Biochemist: How does the starting nanobody sit on its target, a type I site-specific deoxyribonuclease from Paracoccaceae?

Target: MAWTSESDLETWMLARLDGLGYACGHGADISPEMRDPERRNFHDAILRKVFAASVRRLNPDLPDGAVNEVMAQVSDEVFAGDLISENRRLHGLMVRGVPVTYHLRGEERHDRARLIDWSDEANTWQAFNQVDMVGRSARIPDLVVYLNGLPLVVVELKGVEGADIEAAFNQIETYKGDIPNLFRTTVFSVISDGLNARYGTLSAGLDRFMRWRTIDGETIVPETKGLALETLTKGY

Nanobody: QVQLQESGGGLVQAGGSLRLSCAASGNDVSSYANGWYRQAPGKEREFVAAIFRLGTTLYADSVKGRFTISRDNAKNTVYLQMNSLKPEDTAVYYCASITPSYWGQGTQVTVSS

Predicted structure:
């Protein structure tokens, strides 16, 4: 059946991602209002328990204190500069690892904690629709893809009626201004009306959004992991 | 090859309950996202509920809190428990494997005021 609404398109995309091995759900599942939530508050973009578990999984010799240091360096507690600079800083940490110092058996150790398994065998990929975020304003991105608890791709969907690609782009730009914490680790954004899709990096204007073949689930969704990982390594 | 068969529809008074069943053959319901959609006369088909591979669920706002999707892997069956039914819930209800897309034939639910 063809998509007849924005909600139907969201559901179809989540189901496609689910079939490809993503852990999928609704933004309410990661809400700060949950007991022991992934996100501590609506300003936080990071799925803290997933991220901490991933750091431990990828760096099994790190003591808890070092894991907490990694969490602190990636968290939004030190976001005072412009978004593009913060994004470059975090992408550098994602590619090179996070420097940590800790004590083990009385000795000071200096390591770089891995955040990503570049073979993609031990990564946790998730997708959630309707992710409530608060910054300068409250916004609800349509769909967010996470890698090891870090927001990696933001997807803005427009239904068939009355929407165009410029409107979807403008909504992404609005999110960058209103909820910039979501974009600190993001590699690219996707805008789509269900038939066509484009993607662009954080600083790309609409004229720099690259065409994605089709949003039929065979060309867009299967390539998302590869594109995201490749884009990170290139440093765009 | 995949076949989905709905059952459990019928006529019910407002405030009542119904449980729809969707028996699947040709696939395991635990291997794909499954859902319920509905279509009222003269309207487009709309999403009602989904259950994903790992058991998480998704609901349309209009049914949240009243409907519950579930599945029984041993019976290869997906269910929709519909409580506090309203005349606005009157529609043909379809179960589906969402992707790959397979659809049942539908079952009529009619809620009288």
């Amino acid at each position: 059946m063809a998509w007849t609404s924005e909600s139907d398109l969201e559901t179809w995309m989540l189901a496609r991602l689910d079939g490809l091995g993503y852990a999928c759900g609704h933004g309410a599942d990661i809400s700060p209002e949950m007991r022991d939530p992934e996100r501590r508050n609506f300003h936080d973009a990071i799925l803290r328990k997933v991220f901490a578990a991933s750091v431990r999984r990828l760096n099994p010799d790190l003591p808890d204190g070092a894991v907490n240091e990694v969490m602190a360096q990636v968290s939004d507690e030190v976001f005072a500069g412009d978004l593009i600079s913060e994004n470059r800083r975090l992408h550098g940490l994602m590619v090179r690892g996070v420097p940590v110092t800790y004590h083990l058996r009385g000795e000071e150790r200096h390591d770089r904690a891995r955040l990503i398994d570049w073979s993609d065998e031990a990564n946790t990929w998730q997708a959630f629709n309707q992710v409530d975020m608060v910054g300068r304003s409250a916004r609800i991105p349509d769909l967010v893809v996470y890698l090891n608890g870090l927001p990696l791709v933001v997807v803005e969907l427009k239904g068939v009626e009355g929407a165009d690609i410029e409107a979807a782009f403008n909504q992404i730009e609005t999110y960058k201004g209103d909820i910039p914490n979501l974009f600190r680790t993001t590699v690219f954004s996707v805008i789509s009306d269900g038939l066509n899709a484009r993607y662009g990096t954080l600083s790309a204007g609409l004229d720099r959004f690259m065409r994605w073949r089709t949003i039929d689930g065979e060309t867009i969704v299967p390539e998302t992991k590869g594109l995201a990982l490749e884009t990170l390594t290139k440093g765009y | 090859q995949v076949q989905l068969q709905e059952s459990g529809g019928g006529l019910v008074q407002a405030g009542g309950s119904l449980r729809l069943s969707c028996a699947a053959s040709g696939n395991d319901v635990s291997s794909y996202a499954n859902g319920w959609y509905r279509q009222a006369p003269g309207k487009e088909r709309e999403f009602v509920a989904a259950i994903f591979r790992l058991g998480t669920t998704l609901y349309a706002d209009s049914v949240k809190g009243r409907f519950t999707i579930s599945r029984d892997n041993a019976k290869n069956t997906v269910y929709l428990q519909m409580n506090s039914l309203k005349p606005e819930d009157t529609a043909v209800y379809y179960c589906a494997s969402i992707t790959p897309s397979y659809w049942g034939q539908g079952t009529q639910v009619t809620v009288s005021s």

Structural biologist: Its CDR2 lies against the target's L14, A15, D18 and strand residues A23 to H26, while CDR3 meets helical W12, A15 and R16. Numbering is sequential along each chain. All structures and binding effects here are computed, so they are plausible guesses rather than measurements.

Biochemist: The binder's Y32, in CDR1, grazes target D18, and T99, in CDR3, contacts W12, R16 and the A15 backbone. Does binding survive Y32R with T99E intact?

Structural biologist: Yes, and it is predicted to improve, so this variant becomes the reference we build on. E99 forms a salt bridge with target R16, while R32 only grazes D18. The charge pair plausibly helps, though neither replacement is tested alone.

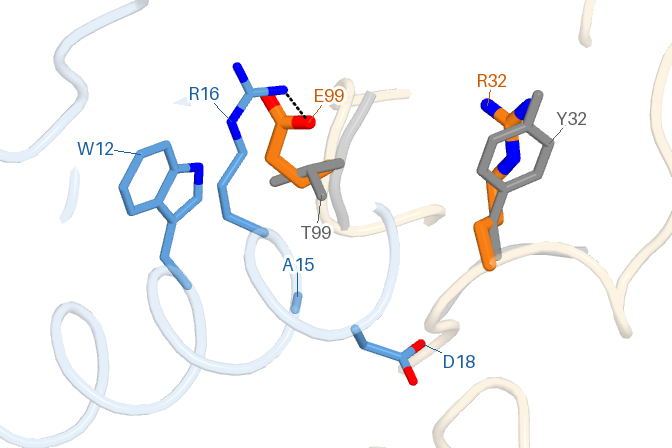
Y32R and T99E, with old side chains gray, new ones orange, and target W12, A15, R16 and D18 blue. In every panel, a dashed line is a polar contact in that particular model; the text counts only contacts that most of the models share.

Biochemist: R32 skims target D18, and F52, in CDR2, rests on L14, A15, D18 and C24. Would a variant with R32E and F52G bind more weakly than the reference, or more strongly?

Structural biologist: Far more weakly, the prediction suggests, with no reliable placement. Glycine removes the ring spanning helix and strand, and glutamate may repel D18. Either could be responsible.

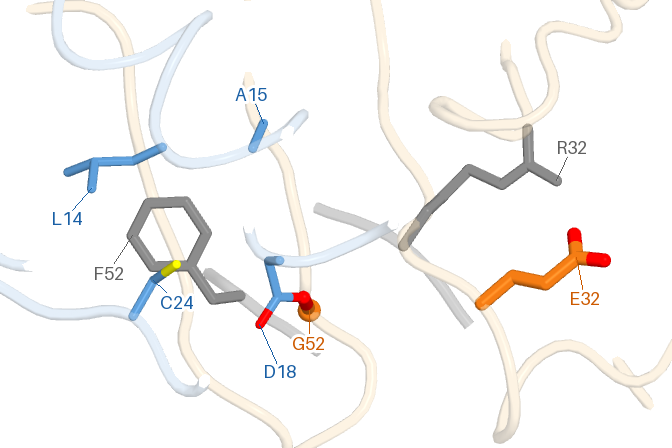
R32E and F52G, with target L14, A15, D18 and C24.

Biochemist: R53, in CDR2, forms a salt bridge with target D18 and hydrogen bonds to the D18, G21 and Y22 backbones. Would R53N tighten or loosen the grip?

Structural biologist: Loosen it greatly in the model, leaving no convincing pose. Asparagine is uncharged and probably too short to maintain that network.

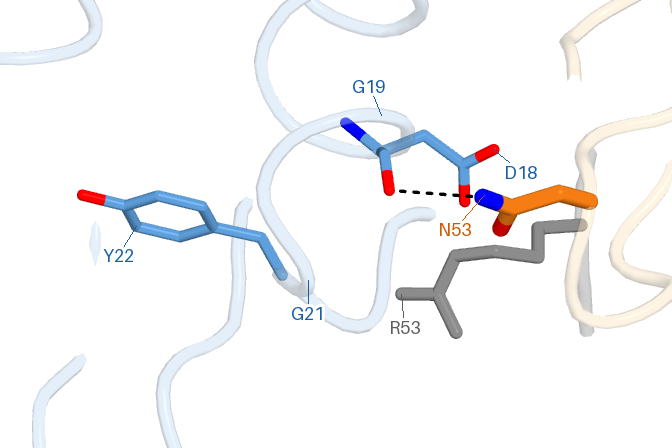
R53N, with target D18, G19, G21 and Y22.

Biochemist: I98, in CDR3, leans on target A15. What does I98V do to the strength of the complex?

Structural biologist: It is predicted to weaken it. Valine touches W12, A15 and R16, but the binder's E99 loses packing and T56 loses its hydrogen bond to target C24. The smaller side chain may make the binder settle differently.

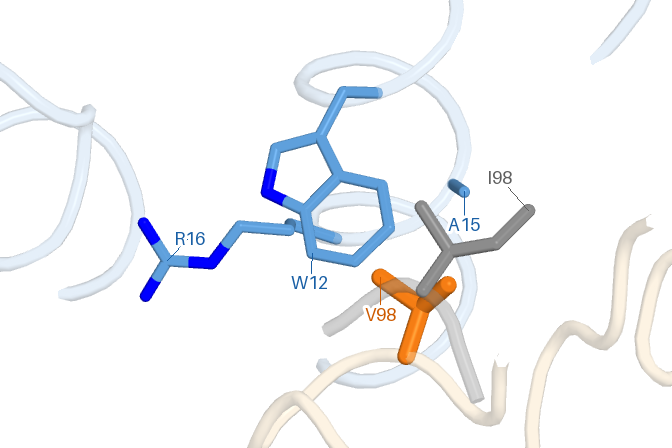
I98V, with target W12, A15 and R16 and the old binder laid onto the new pose.

Biochemist: S101, in CDR3, brushes target M1. Does binding survive S101Y intact?

Structural biologist: No, predicted binding weakens. Tyrosine lies against target W12, while the binder's R53 loses its contacts with G21. Accommodating the rigid ring may shift the binder.

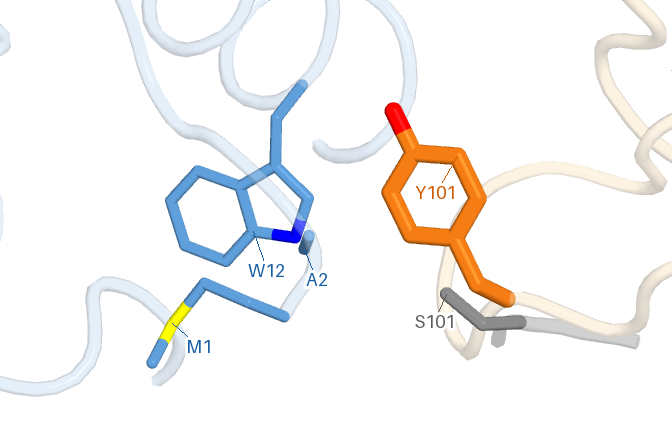
S101Y, with target M1, A2 and W12.

Biochemist: L54, in CDR2, covers target A23, and I98 meets A15. Would L54N with I98M make binding weaker or stronger?

Structural biologist: Much weaker, by prediction. Methionine reaches T11, W12 and A15, but asparagine scarcely meets A23 and C24, and the binder's R53 loses hydrogen bonds to G21 and Y22. Lost hydrophobic cover on the strand could matter, though the replacements cannot be separated.

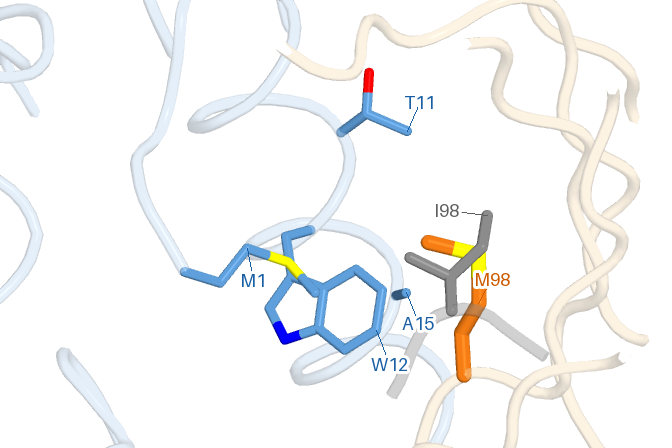
I98M, with target M1, T11, W12 and A15.

Biochemist: F52 sits against target L14, A15, D18 and C24. Would F52Y tighten or loosen the grip?

Structural biologist: Loosen it sharply, as modelled. Tyrosine gains a hydrogen bond to the T11 backbone but loses contact with C24. This site probably accommodates an added hydroxyl poorly.

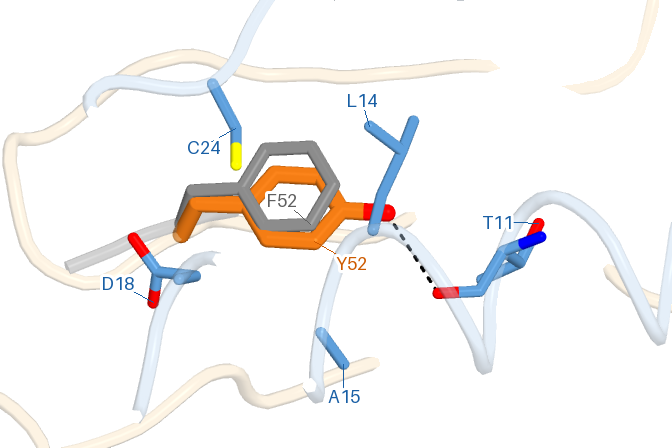
F52Y, with target T11, L14, A15, D18 and C24.

Biochemist: D28, in CDR1, has no consistent contact with the target. What does D28P do to the complex?

Structural biologist: It is expected to weaken it. Proline makes no lasting contact either, so the contacts don't explain this. It might restrict the loop's shape.

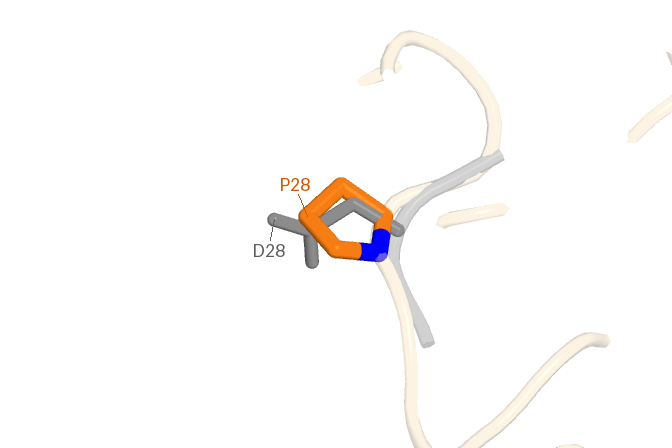
D28P, with no target residue near enough to draw.

Biochemist: L58, in CDR2, rests on target H26. Does binding survive L58I intact?

Structural biologist: Yes, and computed binding improves, making this the reference. Isoleucine contacts both G25 and H26, and the binder's I98 picks up target W3. Branching nearer the backbone may fit this strand better.

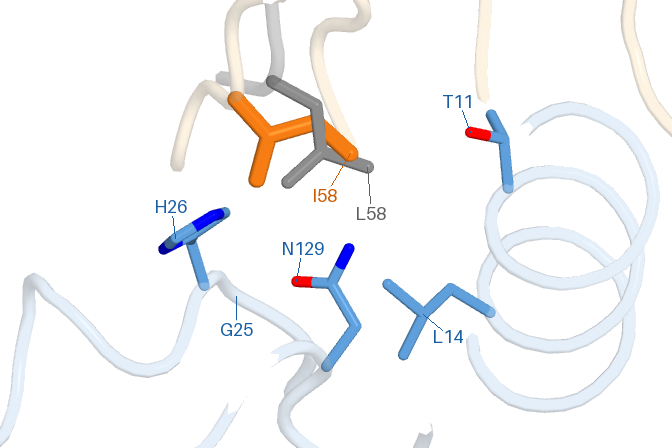
L58I, with target T11, L14, G25, H26 and N129.

Biochemist: R53 still pairs with target D18 and the nearby backbone. Would the R53E variant bind more weakly or more strongly?

Structural biologist: Far more weakly, in the prediction, and no dependable pose emerges. Glutamate probably repels D18 and cannot donate arginine's hydrogen bonds. Since neutral asparagine also fares badly, repulsion seems only part of the cost.

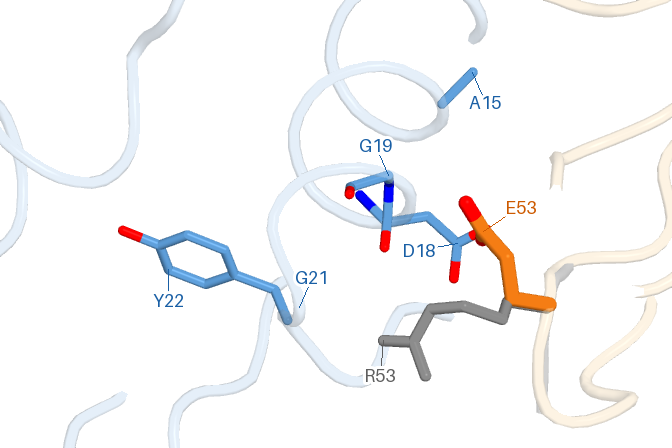
R53E laid onto the earlier design's pose, with target A15, D18, G19, G21 and Y22.

Biochemist: I98 now touches target W3 and A15. Would I98S tighten or loosen the grip?

Structural biologist: The modelled grip loosens greatly, and the binder's placement becomes uncertain. Small, polar serine presumably cannot fill this hydrophobic site, consistent with valine's milder loss.

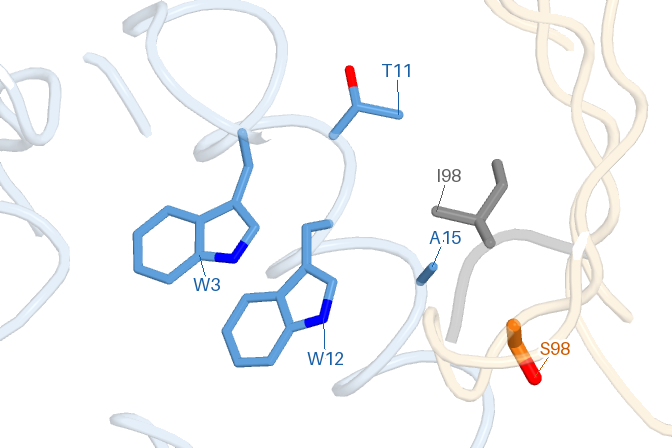
I98S, with target W3, T11, W12 and A15.

Biochemist: L54 meets target A23, and I58 meets G25 and H26. What do L54Q and I58L together do to the complex?

Structural biologist: They weaken it severely, as computed. Glutamine keeps the A23 contact, but leucine gives up G25, and the binder's R53 loses G21. Undoing L58I probably costs something, and polar glutamine may add to that.

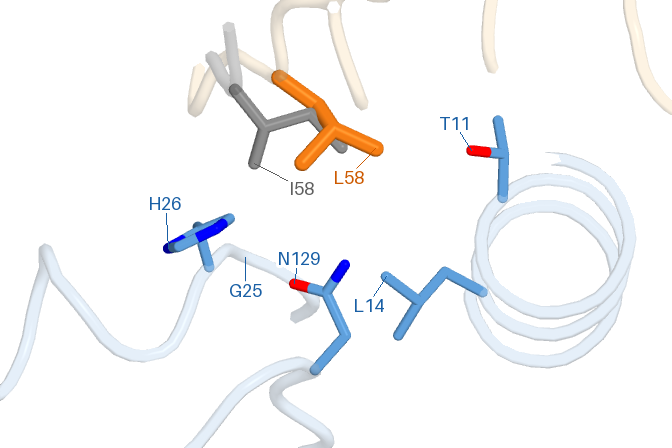
I58L, with target T11, L14, G25, H26 and N129.

Biochemist: A50, in CDR2, just reaches target T11. Does binding survive A50L intact?

Structural biologist: No, it is predicted to weaken greatly. Leucine reaches A15 and contacts appear elsewhere, but the binder's R53 and T56 lose hydrogen bonds to G21 and C24, and E99 leaves W12. The added bulk may push these partners out of alignment.

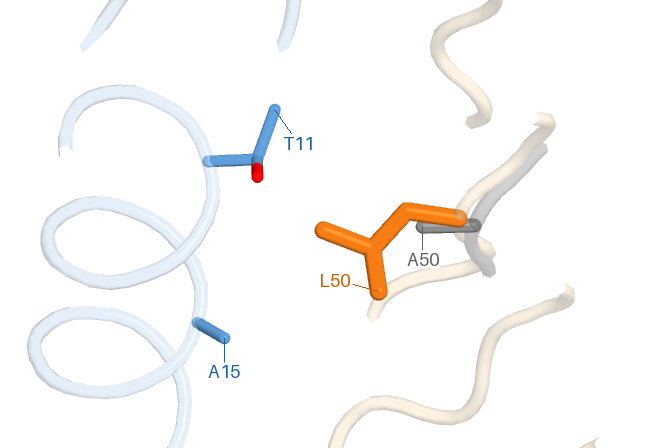
A50L, with target T11 and A15.

Biochemist: S101 now grazes target W3 and W12. Would the S101Q variant bind more weakly than the reference, or more strongly?

Structural biologist: More strongly, the model suggests, so it becomes the reference. Glutamine settles against M1 and W3. It may suit the target's N-terminal loop by being longer than serine and more flexible than tyrosine.

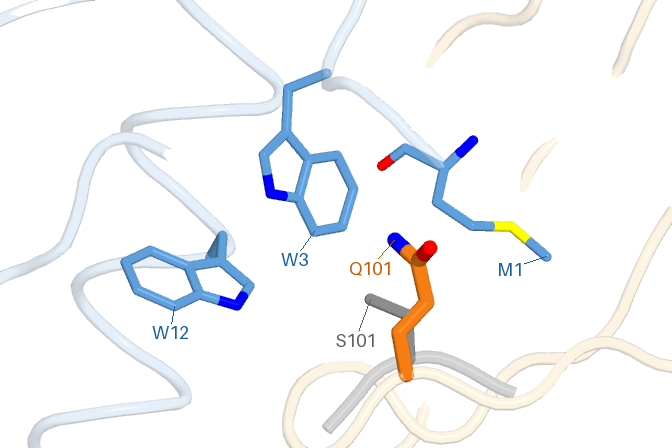
S101Q, with target M1, W3 and W12.

Biochemist: Which design comes out best overall?

Structural biologist: The one carrying Y32R, L58I, T99E and S101Q, predicted to bind far better than the start, with a confidently modelled interface: QVQLQESGGGLVQAGGSLRLSCAASGNDVSSRANGWYRQAPGKEREFVAAIFRLGTTIYADSVKGRFTISRDNAKNTVYLQMNSLKPEDTAVYYCASIEPQYWGQGTQVTVSS

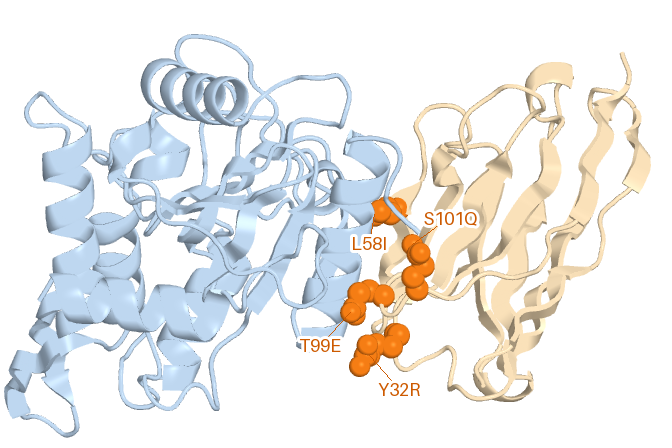
The final complex, with the target pale blue, the binder pale orange and side chains that differ from the start as orange spheres.

Biochemist: So what does this target want from a binder?

Structural biologist: In CDR2, the predictions favor phenylalanine at 52 between the target's helix and strand, arginine at 53 for D18 and the adjoining backbone, and isoleucine at 58 against G25 and H26. In CDR3, they favor isoleucine at 98 against W3, T11 and A15, and glutamine at 101 beside M1 and W3. Leucine at 54 over A23 and glutamate at 99 opposite R16 also look useful, though they, like arginine at 32, are judged only through paired replacements.

The predictions argue against bulk at binder position 50, tyrosine at 52 or 101, losing arginine at 53, smaller side chains at 98, and proline at 28. An added contact tends not to pay when it disturbs the hydrogen bonds that CDR2 already makes.